Student: The target is a DUF2384 domain-containing protein from Pseudomonadota, possibly a single domain of it: MTQDNVMAQDDRRQQVLTKAVFRAAEILGLTQAALAKVIGISAASVSRMRAGDYQLDPNGKEWELSALLVRLYRGLDAIMAGDETALRAWMRNPNSDLHKPPVELIANVTGLTQTLAYVDAYRARV

The starting minibinder is: SRKEENYNPKQKKVAAIRRKSAALYKEVEKEIKKTTSKKEKKELEKIKAGLASLVFKLEVIIERL

Here is the predicted structure of the unmutated complex.
Amino acid sequence: MTQDNVMAQDDRRQQVLTKAVFRAAEILGLTQAALAKVIGISAASVSRMRAGDYQLDPNGKEWELSALLVRLYRGLDAIMAGDETALRAWMRNPNSDLHKPPVELIANVTGLTQTLAYVDAYRARV
Amino acid sequence: SRKEENYNPKQKKVAAIRRKSAALYKEVEKEIKKTTSKKEKKELEKIKAGLASLVFKLEVIIERL
Repeated sequence: MTQDNVMAQDDRRQQVLTKAVFRAAEILGLTQAALAKVIGISAASVSRMRAGDYQLDPNGKEWELSALLVRLYRGLDAIMAGDETALRAWMRNPNSDLHKPPVELIANVTGLTQTLAYVDAYRARV
Repeated sequence: SRKEENYNPKQKKVAAIRRKSAALYKEVEKEIKKTTSKKEKKELEKIKAGLASLVFKLEVIIERL
């Protein structure tokens, strides 16, 4: 595998994750400001990322947080596919088991991992 | 959804309960918009949040039936 092939794979992985992040934000009903807080970059960087002028660092925390957000979206989609209204309602309302709206919880890594664990626990039983 | 077209009869019955619960959520949301009392609005918000949680749990249970 040449150096050029390794760099092409990294570029493809960044593009795939970037697409998945914005898809997740759209379905979960996150504003650009909320998305920025979840993945740990500025709102200006989110705007540049959408335009193709900013690249997530595969070795950075922003990459890991983005992957966790995408995993959360995929878990919720597996449970609630075809009911985006109910999915967004779940995200925005105080959760009876988590005691806060998931959209507020995911604004930091502790809440993001708690929310993800909650959803994963329900998925694993299916 | 695509999942629903393959539901067995018990799944279909619970999916109907889920749809009714989702409809109640929307009706409570409409009532909140009409409500001017802050105290009454706060109580309706709690009901709305409970319905959102219920719909989520019904979605989970359907997949186990």

Where does it sit?

Tutor: Its two helices face a helical surface that includes target residues I79, M80, W90, Y118 and Y122, beside a loop running from N93 to D97. The binder has 65 residues, so every higher number here belongs to the target. All structures are computed, and each substitution's effect is inferred from the modelled interface rather than measured.

Student: What comes of S to E at position 53 with E to N at position 63, both in helix 2?

Tutor: Predicted affinity increases, making this mutant the current lead. S53 only brushes the target loop, whereas the longer E53 hydrogen-bonds to the backbone and side chain of S96, despite the negative D97 nearby. N63 trades packing on V126 for faint contact with A78 and I79. The hydrogen bonds probably help, but neither substitution is tested alone.

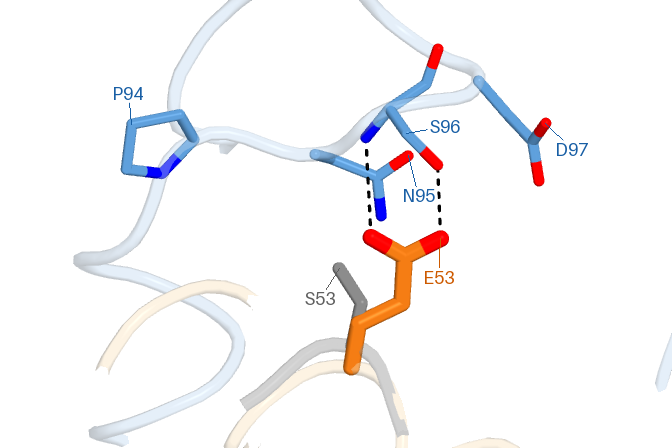
S to E at position 53 near target S96 and D97, with the old side chain gray, the new one orange and target residues blue. In every panel, a dashed line is a polar contact in that particular model; some don't hold up in repeat predictions, and the text doesn't count them.

Student: And K to Y at position 48 with E to R at position 59, in the same helix?

Tutor: This mutant underperforms badly in silico. Y48 rests on N93, which lysine only grazes, and R59 adds a salt bridge to D83 while staying against I79 and M80. However, binder residues Y25 and A52 lose their contacts with N93, so Y48 may be displacing useful neighbours.

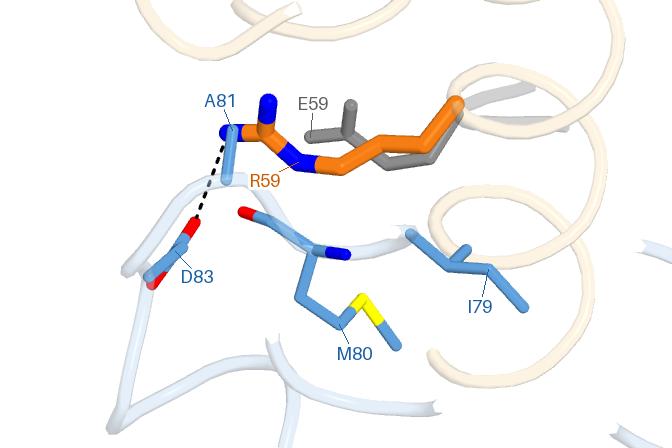
E to R at position 59, with target I79, M80 and D83.

Student: What about E to S at position 53 with N to D at position 63?

Tutor: Predicted affinity decreases. Serine gives up the hydrogen bonds to S96, the likelier cause, while position 63 goes from skimming A78 and I79 to skimming only A78.

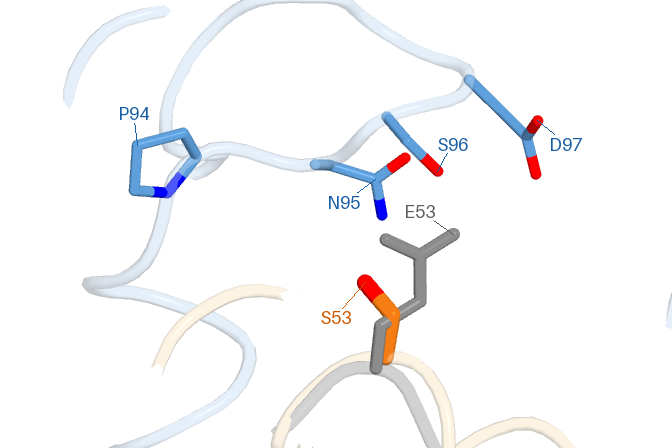
E to S at position 53, beside target P94 through D97.

Student: Y to R at position 25, in helix 1, with E to N at position 53?

Tutor: The pair is predicted to be very harmful. In the current lead, Y25 lies against A89 and hydrogen-bonds to N93, while E53 holds S96. The mutant cannot be placed reliably, so its contacts are unknown and the blame cannot be divided.

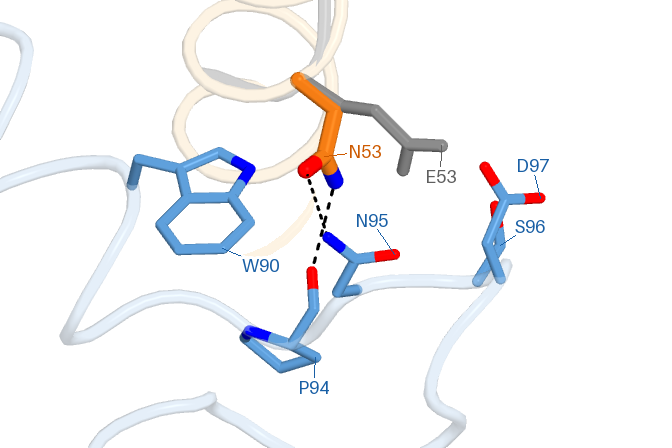
E to N at position 53, near target W90, S96 and D97.

Student: How does V to L at position 60, in helix 2, fare?

Tutor: It underperforms in silico. Leucine keeps valine's contact with Y122 and also reaches I79, so the contacts don't explain the decline.

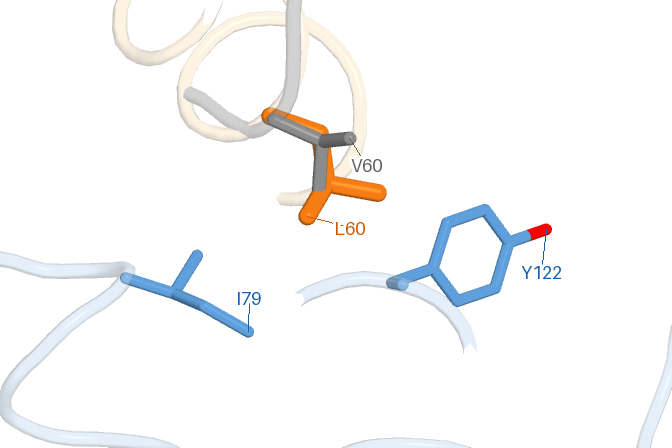
V to L at position 60, with target I79 and Y122.

Student: And K to Y at position 3, in the binder's N-terminal loop?

Tutor: That is predicted to be helpful, and the mutant becomes the current lead. Y3 still leans on A81 but loses lysine's hydrogen bond to the A78 backbone. Meanwhile, binder R2 gains a salt bridge to D77, plus packing and a backbone hydrogen bond with A81. Tyrosine may help by positioning its neighbour.

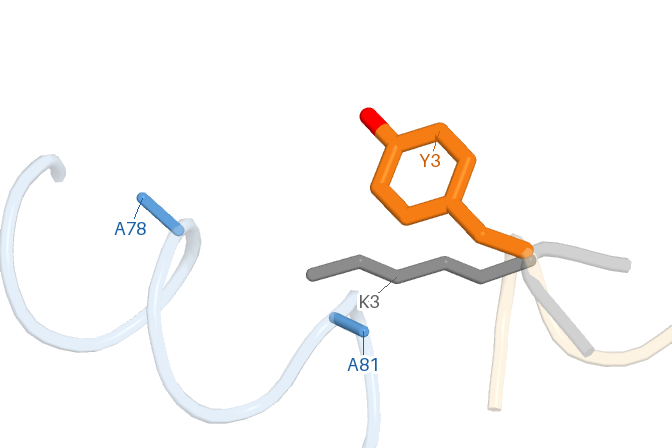
K to Y at position 3, with target A78 and A81.

Student: What of R to E at position 2 with E to D at position 53?

Tutor: Predicted affinity decreases sharply. E2 loses arginine's hold on D77 and A81, as might be expected of an acid facing another acid. The shorter D53 still hydrogen-bonds to S96, but no longer to its backbone. Either loss could matter.

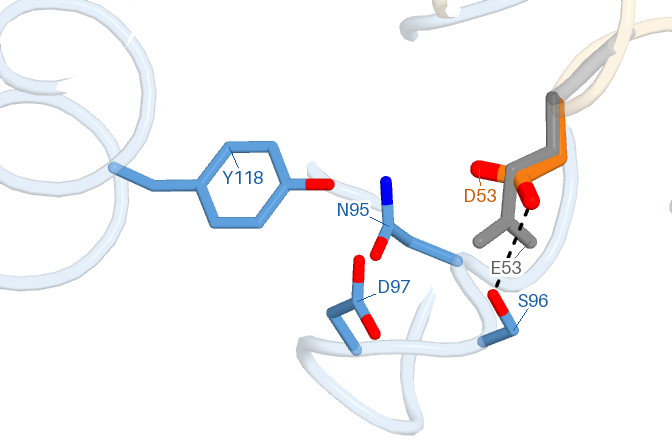
E to D at position 53, near target S96 and D97.

Student: E to Q at position 59?

Tutor: This mutant outperforms the current lead in silico and replaces it. E59 lies against I79 and M80, close to the negative D83. Q59 keeps the M80 contact, and binder A49 now packs against P94. A neutral amide plausibly relieves repulsion. Arginine removes that repulsion too, but its effect is entangled with that of Y48.

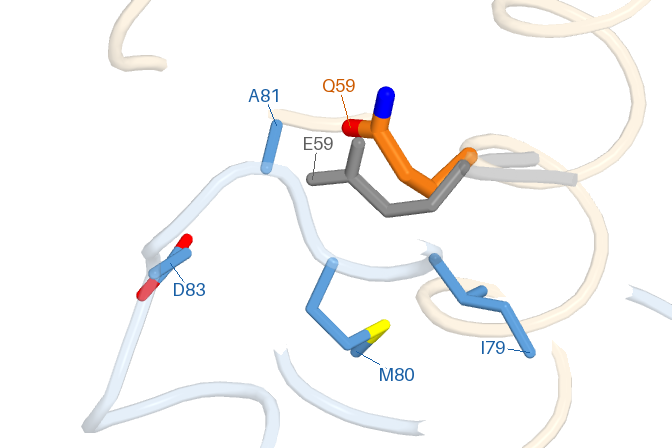
E to Q at position 59, with target I79, M80 and D83.

Student: What happens with F to D at position 56, in helix 2?

Tutor: Predicted affinity decreases greatly. The F56 ring nestles among I79, M80, W90, Y118 and Y122, and with aspartate no trustworthy arrangement emerges. A small, charged side chain probably cannot fill that hydrophobic pocket and is costly to bury.

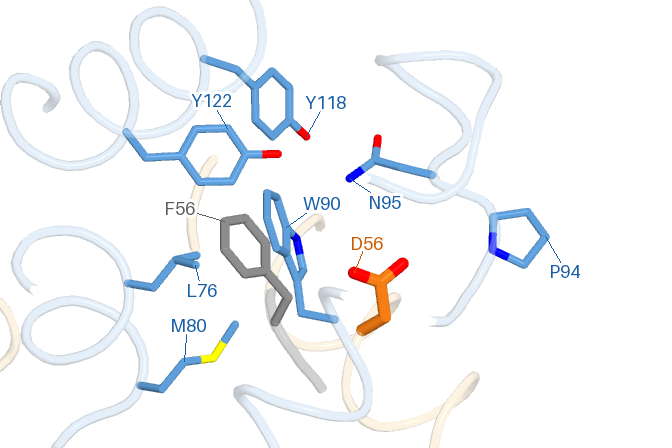
F to D at position 56, among target M80, W90, Y118 and Y122.

Student: And V to L at position 55 with F to Q at position 56?

Tutor: Together they are predicted to be very harmful. V55 only grazes M80 and A86, and the mutant's placement is uncertain. Losing the ring to a polar side chain is the likelier cause, though L55 may contribute.

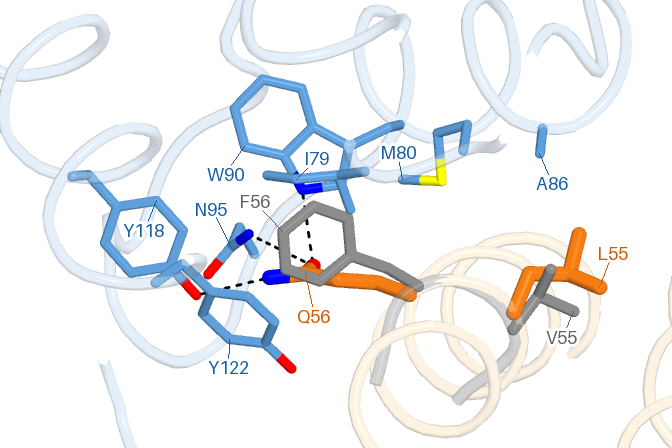
V to L at position 55 and F to Q at position 56, near target M80, A86 and W90.

Student: R to K at position 64, near the end of helix 2?

Tutor: It is predicted to be harmless but no real gain, so R64 stays. Arginine rests against the similarly charged R125, while lysine makes no lasting contact. Lost packing and eased repulsion may cancel.

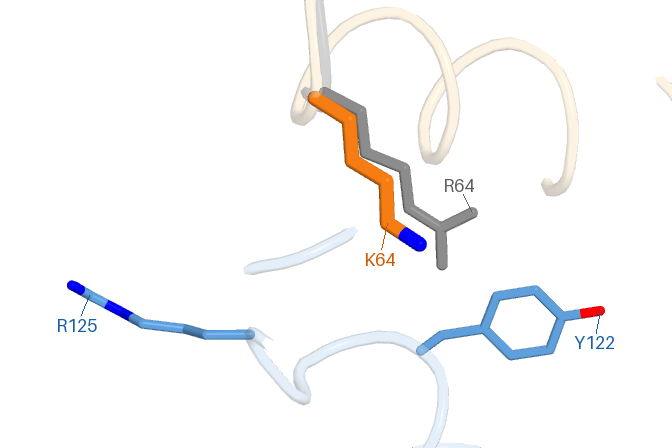
R to K at position 64, with target Y122 and R125.

Student: How about A to K at position 49, in helix 2, with N to D at position 63?

Tutor: The mutant underperforms severely in silico, and the binder shifts. A49 fits against N93 and P94, but K49 ends up brushing A78. In the current lead, N63 hydrogen-bonds to the I79 backbone, whereas D63 lands on N93. E53 also loses a hydrogen bond to S96. Lysine may be too bulky here, though its effect isn't isolated.

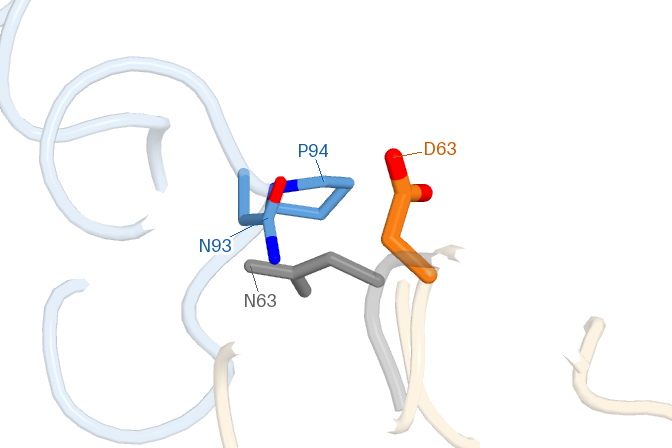
N to D at position 63 near target N93 and P94, with the old binder overlaid on the new pose.

Student: L to I at position 54, also in helix 2?

Tutor: Predicted affinity is essentially unchanged, and L54 stays. Neither side chain consistently touches the target.

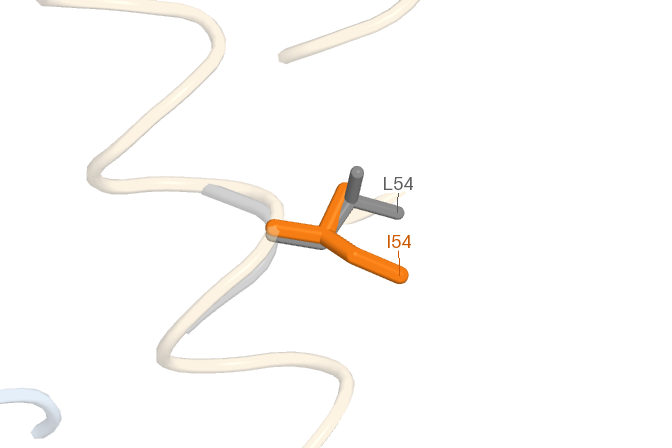
L to I at position 54, with no target residue near enough to draw.

Student: And R to D at position 64?

Tutor: It performs about level with the current lead in silico and isn't kept. A salt bridge to R125 replaces the like-charge packing, which suggests this position contributes little either way.

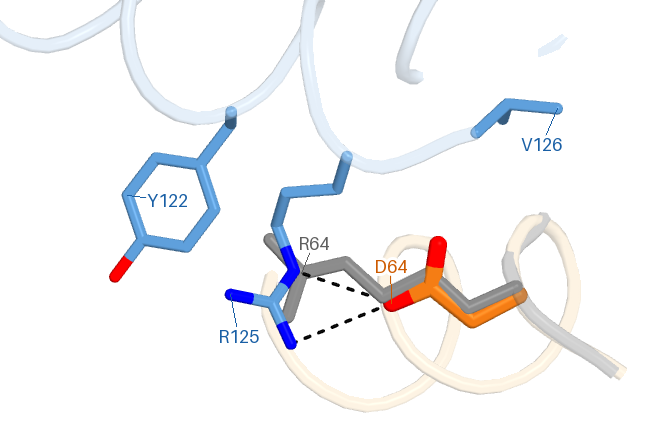
R to D at position 64, with target Y122, R125 and V126.

Student: What about F to D at position 56 with V to K at position 60?

Tutor: Predicted affinity decreases steeply. Charges replace both the pocket-filling ring and the valine against Y122, and no dependable pose results. D56 alone causes a large drop, so K60's share is unclear.

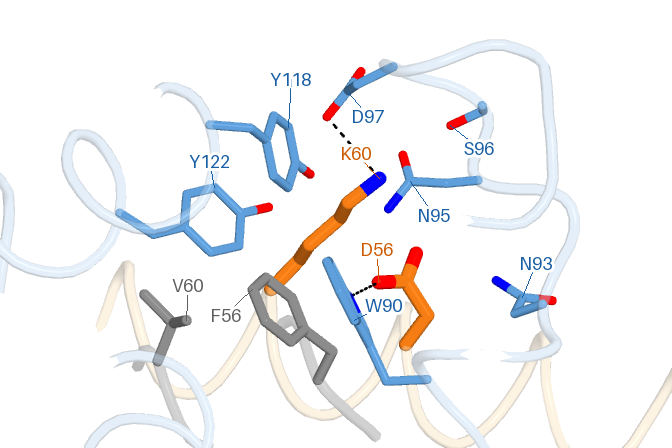
F to D at position 56 and V to K at position 60, near target W90, Y118 and Y122.

Student: A to T at position 49 with F to L at position 56?

Tutor: This pair is predicted to be highly harmful, and its contacts cannot be assigned. Leucine may underfill the pocket F56 occupies, or branched threonine may crowd N93 and P94 where alanine fits.

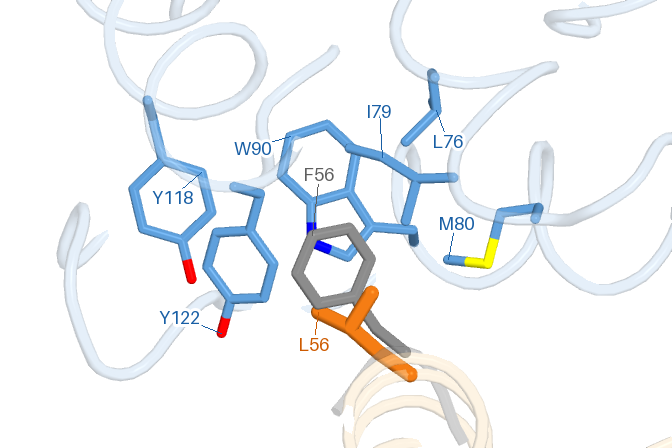
F to L at position 56, among target I79, M80, W90, Y118 and Y122.

Student: Which design ranks highest overall?

Tutor: The one carrying Y3, E53, Q59 and N63, which far outperforms the start in silico and has a confidently predicted interface: SRYEENYNPKQKKVAAIRRKSAALYKEVEKEIKKTTSKKEKKELEKIKAGLAELVFKLQVIINRL

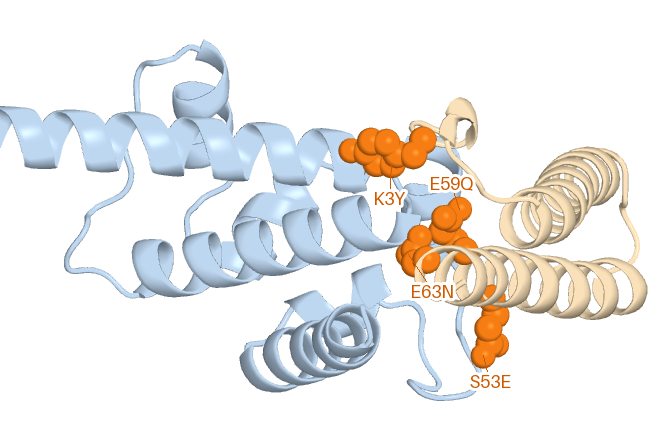
The final complex, with the target pale blue, the binder pale orange and side chains that differ from the start as orange spheres.

Student: So what does this target want from a binder?

Tutor: The predictions favor an aromatic F56 in the hydrophobic pocket, with compact V60 against Y122. Along the target loop, they favor a glutamate at 53 that reaches S96, small alanines at 49 and 52, and Y25 hydrogen-bonding to N93, though that evidence comes from contacts and paired substitutions. They also favor neutral Q59 near D83, N63 by the I79 backbone, and Y3 beside a positive R2 that pairs with D77. Positions 54 and 64 tolerate the changes tried.

They disfavor polar or charged residues at 56 and leucine at 60. Less certainly, they disfavor bulky replacements at 48 and 49 and acids at 2 and 63.